A glutamate on a strand of B9 domain-containing protein 1, from Apocrita, is the landmark of this binding site: the starting nanobody, a VHH of 117 residues, lays its CDR2 backbone against it. Nearby lie tyrosines, leucines and a charged loop. All structures and binding effects described here come from computation, and none should be taken as a laboratory result.

Target sequence, possibly a single domain: MSSGEFYVCVTGSIEYGLFYEIDNAYCKYRYHFGDDWSIVAGIEEGITQMCKCSNDARRLAVWNFPVDVTFKSMNPYGWPQIVLSIYGLDVFGHDIVKGYGVCRLPLTSGRHEKEISVYVPESSSKLQQFAAWLTGRRPELIEPSILASGSGRELTRMRAQGSITMTFNIVLKDFYKLGYDNGERDKYTMTH

Starting nanobody: QVQLQESGGGLVQAGGSLRLSCAASGSTFRFNIMGWYRQAPGKQRELVAVIANTIALYADSVKGRFTISRDNAKNTVYLQMDSLRPEDTAVYYCNAALLDGGLREYWGQGTQVTVSS

The predicted pose of the binder on its target:
């Protein structure tokens, strides 16, 4: 059996956010991925511009902010996720956190549109755990499924605080050559 | 030309239920956001609920009582209103937004909801 590297090429956009009432919102992002993964090109983290809604509804933050990154790995375990932090301004002009979101990058080549739930952690200890996870590179130092675990699921059970819509364009290189199966072949595929 | 038409308003006793519908015509676009606003006499228009594709937001005053949903095939948004209170009395307006290089918003004409005690 041969072993080797495959690549996940990602381009996309943080299109817009939907929140109850918003002015001057911006989004920070970074990727979280397993230890066998590395970035070989593009940008691992970034910050969008502030968005100013111009009508009285003020529920939309439109960014159309491009993202571009290429990963490589020898192991599909630990597939990259994008982690989003959303900030806005209060009436006094101070930055406040509107919420957090996480989305696993799509597993198949092609264009994808993802609607990502935004939520706020309920307790300061969970907030501290999540903040440490965002700043760390090793998933095992922070419970990497805090948002998806029973403890993290309590946060999502409270209510979505909004959403972020992203688009992704995924290109998998050498993935099928290595014999991996991401479900894309279940219906009808050609062997490479 | 896009037109939004509300229906389902009327008079109902407190504690009752109504379902509002808003159908969009003159467009084959899937709107990015659809929603409902309301305006009571002497008050400013306020957000009731909005929905992107599946994820919704609600005003605090209606959480747990109102449910927004949409049917993209029919280009229609719904508002199920349960446990109605006299303070829910207002004209309810449908709203839709399209993000197509810029923000375009459309509004319906409104439908009256009156909740008697």
């Amino acid at each position: 059996m041969s072993s080797g590297e495959f690549y996940v090429c990602v381009t996309g956009s943080i299109e817009y956010g939907l929140f109850y009432e918003i002015d001057n919102a911006y989004c920070k992002y970074r990727y979280h991925f397993g230890d066998d993964w590395s970035i070989v090109a593009g940008i691992e983290e970034g910050i969008t511009q502030m968005c100013k809604c111009s009508n009285d509804a003020r529920r939309l933050a439109v960014w159309n902010f491009p993202v571009d990154v290429t990963f490589k790995s020898m192991n599909p375990y630990g597939w990259p996720q994008i982690v989003l932090s959303i900030y806005g301004l209060d009436v006094f002009g101070h930055d406040i956190v509107k919420g957090y979101g996480v989305c696993r990058l799509p597993l198949t080549s092609g264009r994808h549109e993802k609607e990502i739930s935004v939520y706020v952690p309920e307790s300061s200890s969970k907030l501290q755990q999540f903040a440490a996870w965002l700043t760390g590179r090793r998933p095992e130092l922070i419970e990497p499924s805090i948002l998806a675990s029973g403890s993290g699921r309590e946060l999502t059970r409270m209510r979505a605080q909004g959403s972020i819509t992203m688009t992704f364009n995924i290109v998998l290189k050498d993935f099928y050559k290595l014999g991996y199966d991401n479900g894309e072949r279940d219906k009808y595929t050609m062997t490479h | 030309q896009v037109q939004l038409q509300e229906s389902g308003g009327g008079l109902v006793q407190a504690g009752g239920s109504l379902r509002l519908s808003c159908a969009a015509s003159g467009s084959t676009f899937r709107f990015n956001i659809m929603g409902w606003y309301r305006q009571a006499p002497g008050k400013q228009r306020e957000l009731v609920a909005v929905i992107a594709n599946t994820i919704a937001l609600y005003a605090d005053s209606v959480k747990g009582r109102f449910t927004i949903s949409r049917d993209n095939a029919k280009n229609t948004v719904y508002l199920q209103m349960d446990s109605l209170r006299p303070e829910d009395t207002a004209v309810y307006y449908c709203n839709a937004a399209l993000l197509d290089g810029g923000l375009r918003e459309y509004w319906g004409q409104g439908t009256q909801v009156t909740v008697s005690s």

Numbering runs sequentially along each chain. The glutamate is target E115, held by hydrogen bonds from binder residues 53 to 55. Binder I33, L57, L99 and L103 cover a largely hydrophobic patch that includes target Y16, L18, L60 and V62, while binder R30 and E105 form salt bridges to target E113 and R59. Each mutant is built on the baseline, the best design so far, and compared with it. All substitutions are in the binder.

N53I, in CDR2, is a better predicted binder. The asparagine offers only a backbone hydrogen bond to target E115. Isoleucine keeps it and also packs against target E113 and E115, probably using the nonpolar stems of these glutamates. Binder N32 gains a backbone hydrogen bond to target Y16 as well. This mutant becomes the baseline.

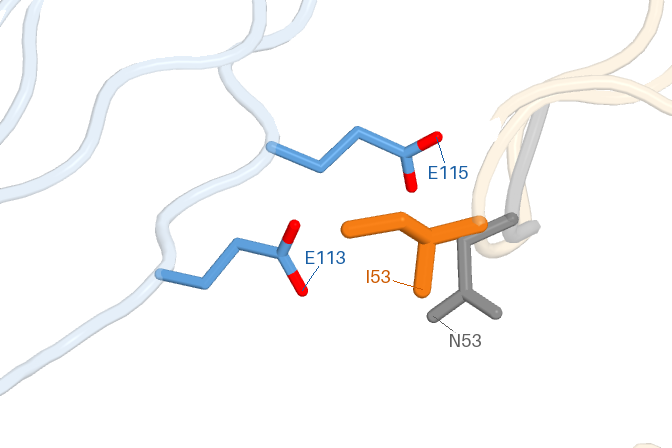
N53I beside target E113 and E115, with the old side chain in gray, the new one in orange and target residues in blue. Throughout, dashed lines are the polar contacts of just the one model drawn; only those that persist from model to model count as bonds in the text.

Y58T+L99I is predicted to bind more weakly. In CDR2, threonine preserves the backbone hydrogen bond to target Y20, and in CDR3, isoleucine adds target L60 to the leucine's contacts with Y16 and V62. Binder K63, however, leaves target Y20. The cost cannot be assigned to either substitution, and neither is kept.

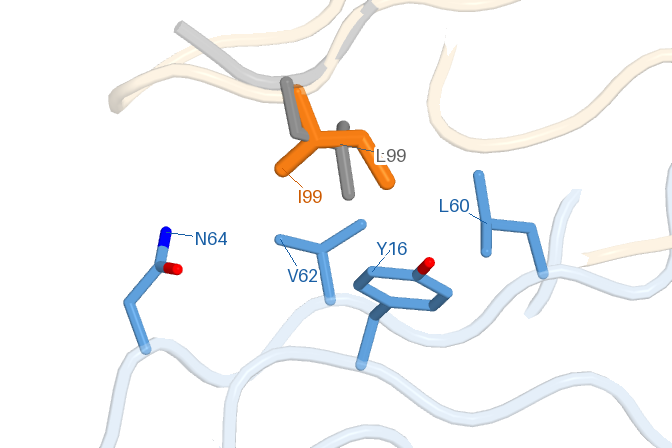
L99I with target Y16, L60, V62 and N64.

T54V brings a large predicted loss. This CDR2 threonine hydrogen-bonds to target E115 through both backbone and side chain, whereas the valine mutant has no reliable pose. Valine has nearly the same shape but a methyl in place of the hydroxyl, which suggests that the side-chain hydrogen bond is crucial.

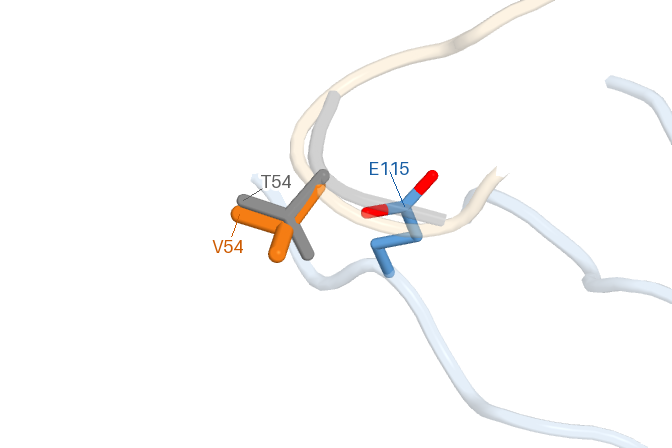
T54V next to target E115.

With N32T+I51F, computed binding goes down sharply. N32, in CDR1, rests against target Y16 and makes a backbone hydrogen bond to it, while I51, in CDR2, only grazes target L18. The mutant cannot be placed with confidence. Disturbing the Y16 contact or crowding CDR2 with a ring could each be responsible.

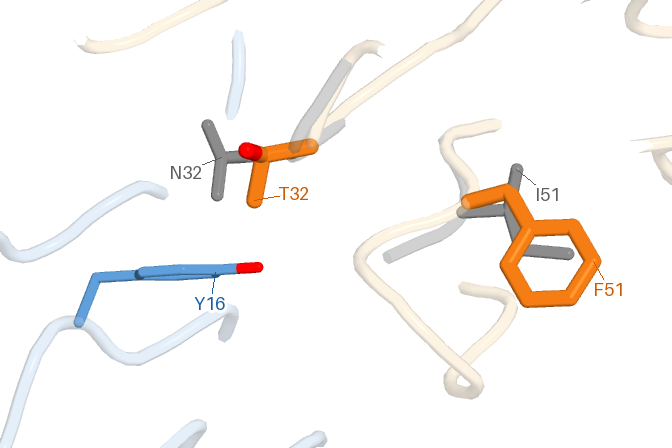
N32T+I51F overlaid on the baseline pose, near target Y16.

L57Y+N95E is a much poorer predicted binder. The CDR2 leucine touches target L18, F19, Y20 and R59, but tyrosine retains only Y20. In CDR3, E95 forms a salt bridge to target R58 where the asparagine has no stable partner. That new charge pair does not rescue the mutant, perhaps because the bulky ring fits the leucine's place badly.

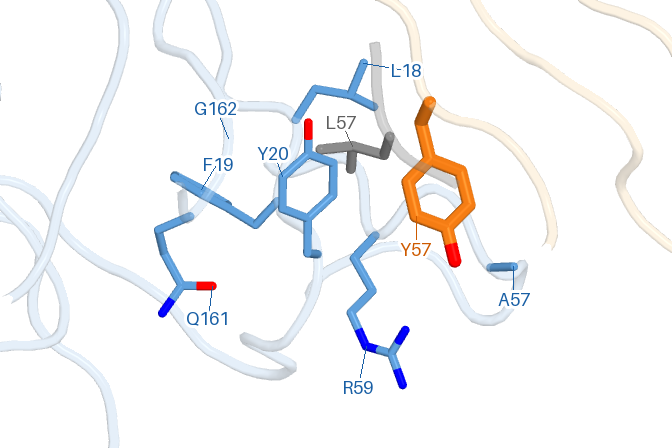
L57Y among target L18, F19, Y20 and neighbouring residues.

R30N+E105Q gives a predicted loss. In the baseline, R30 in CDR1 pairs with target E113, and E105 in CDR3 now pairs with target R58. N30 finds no lasting contact, and Q105 merely brushes target D56 and A57. Framework Y37 also loses its hold on target A57. The salt bridges seem useful, though their separate worth is unknown.

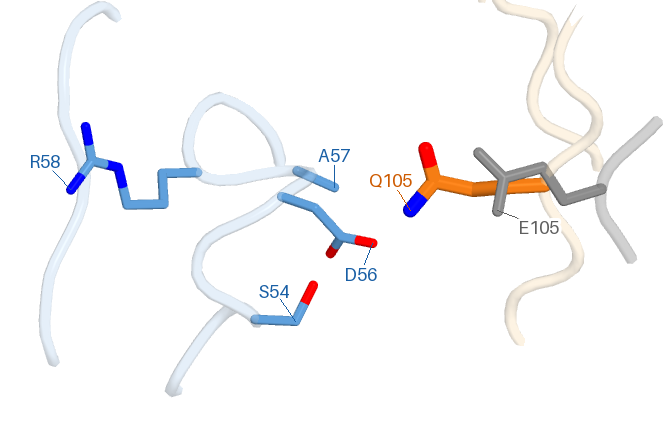
E105Q beside target S54, D56, A57 and R58.

R30Y+A52R is predicted to bind far more weakly. Tyrosine cannot reproduce the salt bridge to target E113, and arginine replaces a CDR2 alanine that lightly touches target Y16, L18, E115 and S163. No dependable pose emerges, plausibly because so long a side chain has no room there.

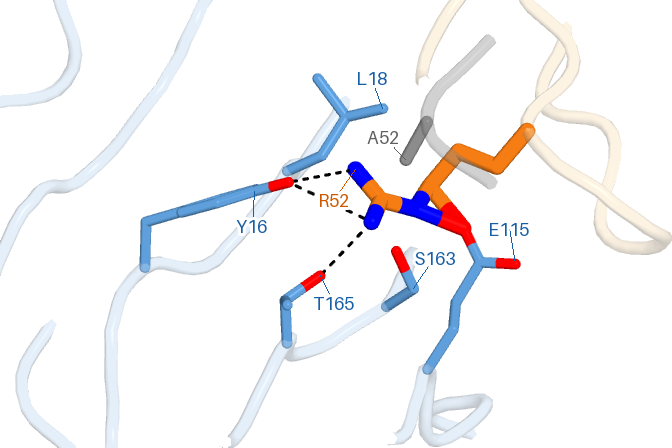
A52R with target Y16, L18, E115, S163 and T165.

For A52G+L99I, computed binding goes up. Glycine makes only faint contact with target L18 and E115, while I99 again covers target Y16, L60 and V62. Binder L103 settles onto L60, although N32 and Y37 each lose a hydrogen bond. Removing a methyl may ease the fit of CDR2, but neither substitution is tested alone. Both enter the baseline.

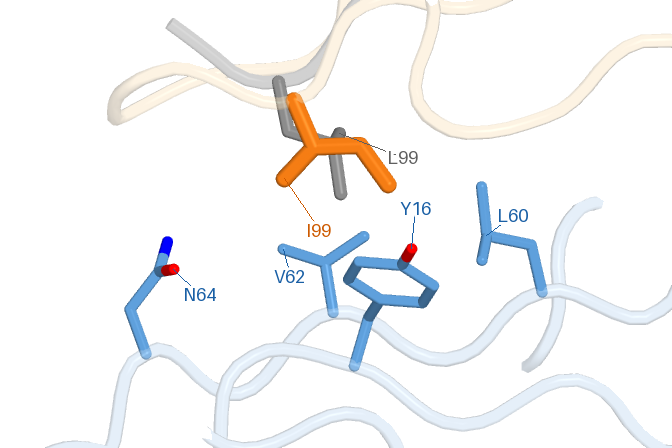
L99I against target Y16, L60, V62 and N64.

L57I+I99F produces a large predicted loss. I57 stays on target L18 and F19 and trades G162 for Y20. F99 meets the same target residues as the isoleucine, but binder L103 comes off target L60. These modest changes do not account for the size of the loss.

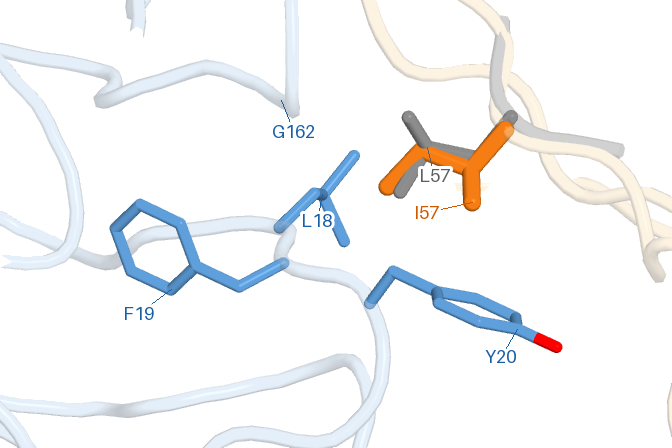
L57I with target L18, F19, Y20 and G162.

Computed binding falls steeply with G52I+Y58L. Both original CDR2 residues touch the target only lightly, G52 at L18 and E115, and Y58 at Y20, yet the mutant has no credible pose. A branched side chain at 52 may wedge the loop away from the target, although Y58L could also contribute.

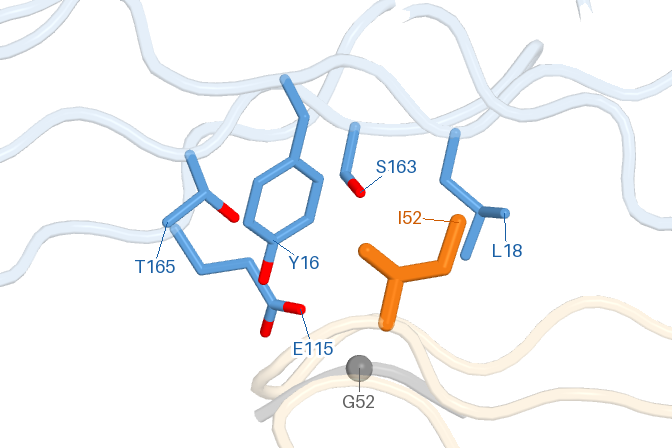
G52I superposed on the baseline pose, with target Y16, L18, E115, S163 and T165.

L57M+D100S is predicted to bind more tightly. Flexible methionine keeps target L18 and F19 and reaches Y20 in place of G162. Position 100, in CDR3, has no persistent contact before or after. Elsewhere, binder N32 regains its hydrogen bond to target Y16, binder Y37 forms one to target D56, and binder E105 is no longer close to the like charge of D56. The pair is carried forward, with the credit undivided.

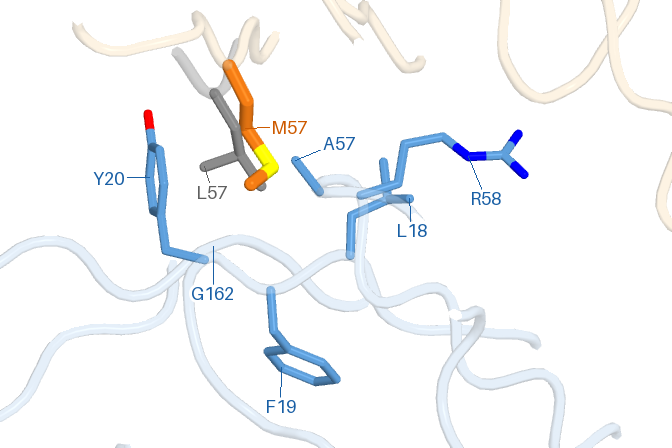
L57M among target L18, F19, Y20, A57, R58 and G162.

A56P leaves predicted binding essentially unchanged. Alanine and proline alike only skim target Y20, so this CDR2 position appears to tolerate a rigid ring without profiting from it. The baseline keeps alanine.

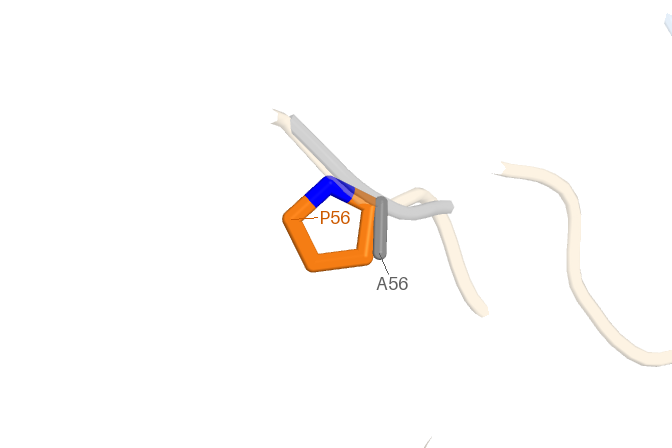
A56P, with no target residue near enough to be drawn.

G52N+E105G is a far poorer predicted binder. Asparagine adds bulk where glycine just reaches target E115, and G105 cannot form the salt bridge to target R58. The pose becomes uncertain, and either change might be the cause.

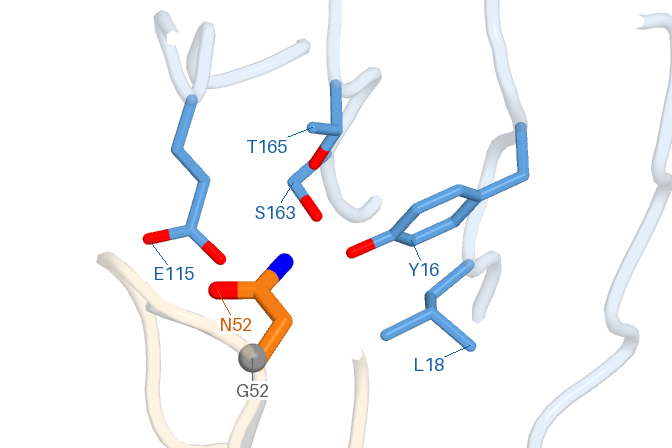
G52N placed on the baseline pose, with target Y16, L18, E115, S163 and T165.

N32E+Y58E lowers computed binding greatly. E32 gives up the packing and backbone hydrogen bond at target Y16, while position 58 remains in marginal contact with target Y20. The nanobody shifts, and its framework loses contacts with target D56, A57 and R58. Added negative charge may be unwelcome on a site that already carries several acidic residues.

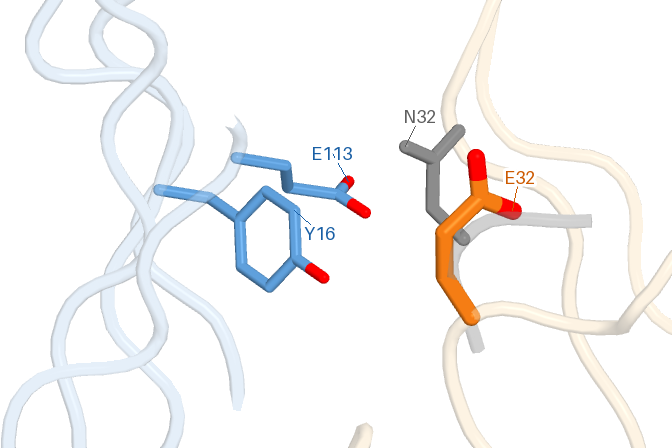
N32E near target Y16 and E113.

I53N+L103I is a poorer predicted binder. Restoring asparagine keeps the backbone hydrogen bond to target E115 but removes the packing on E113 and E115. In CDR3, I103 contacts target V62 instead of L60, and the pose moves. The result agrees with the earlier benefit of N53I, though L103I may share the cost.

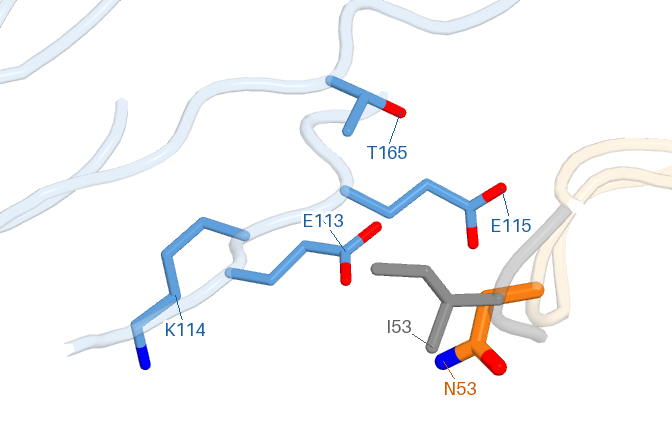
I53N beside target E113, K114, E115 and T165.

A56P+M57L is predicted to bind about as well as the baseline. Proline makes no steady contact, and leucine covers target L18, F19 and Y20 just as methionine does. The pose shifts, and binder N32 and Y37 lose hydrogen bonds, at no evident cost. Since A56P alone is neutral, leucine and methionine look roughly interchangeable here. The baseline stands.

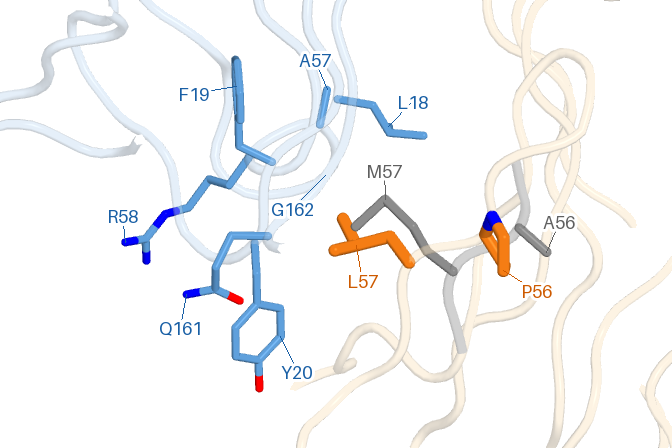
M57L+A56P with target L18, F19, Y20 and neighbouring residues.

G52D+I55L results in a large predicted loss. Unlike glycine, aspartate packs on target L18 and E115 and hydrogen-bonds to S163, but it also sets a negative charge beside E115. L55, in CDR2, keeps its backbone hydrogen bond to E115, while its packing moves from target E115, S117 and S163 to G162 and S163. Repulsion and poorer packing probably outweigh the new contacts.

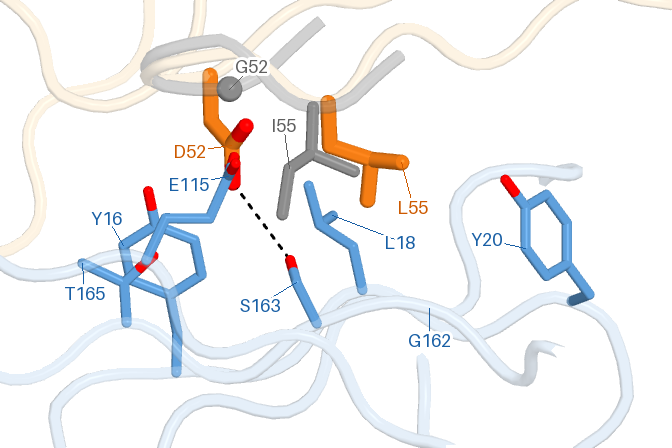
I55L+G52D with target L18, E115, G162, S163 and nearby residues.

R30S+G52D is predicted to bind much more weakly. Serine gives up the salt bridge to target E113, aspartate again replaces the glycine next to target E115, and no trustworthy pose is found. Every mutant that enlarges position 52 fares badly, which points to a lack of space, although each also carries another substitution.

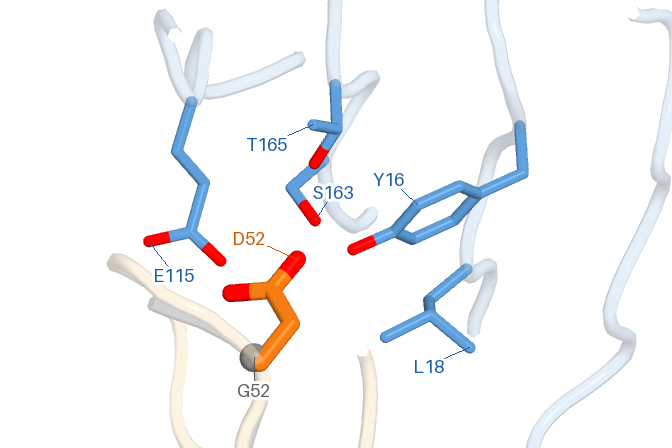
G52D overlaid on the baseline pose, with target Y16, L18, E115, S163 and T165.

The best design overall is A52G+N53I+L57M+L99I+D100S. It is a far better predicted binder than the starting nanobody, and its interface is modelled with confidence.

Final sequence: QVQLQESGGGLVQAGGSLRLSCAASGSTFRFNIMGWYRQAPGKQRELVAVIGITIAMYADSVKGRFTISRDNAKNTVYLQMDSLRPEDTAVYYCNAALISGGLREYWGQGTQVTVSS

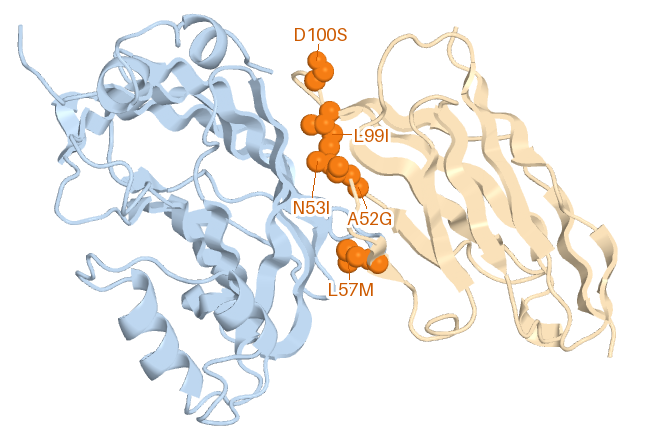
The final complex, with the target in pale blue, the binder in pale orange and side chains that differ from the start as orange spheres.

For this target, the predictions favor a CDR2 fitted closely to target E115, with backbone hydrogen bonds from binder positions 53 to 55. The firmest lessons, each from a lone substitution, are isoleucine at 53 for packing and threonine at 54 for its hydroxyl. Paired substitutions suggest keeping I55 and a minimal residue at 52, glycine in the best design.

Over the hydrophobic patch they favor aliphatic side chains on the binder: methionine or leucine at 57 for target L18, F19 and Y20, with I33, I99 and L103 covering target Y16, L60 and V62 between them. Binder N32 suits target Y16, and binder R30 and E105 supply opposite charges for target E113 and R58. The changes to avoid, judging by the predictions, are loss of the hydroxyl at 54 and, more tentatively, bulk at 52, aromatic rings at 57 or 99, acidic residues at 32 or 52, and removal of the flanking salt bridges.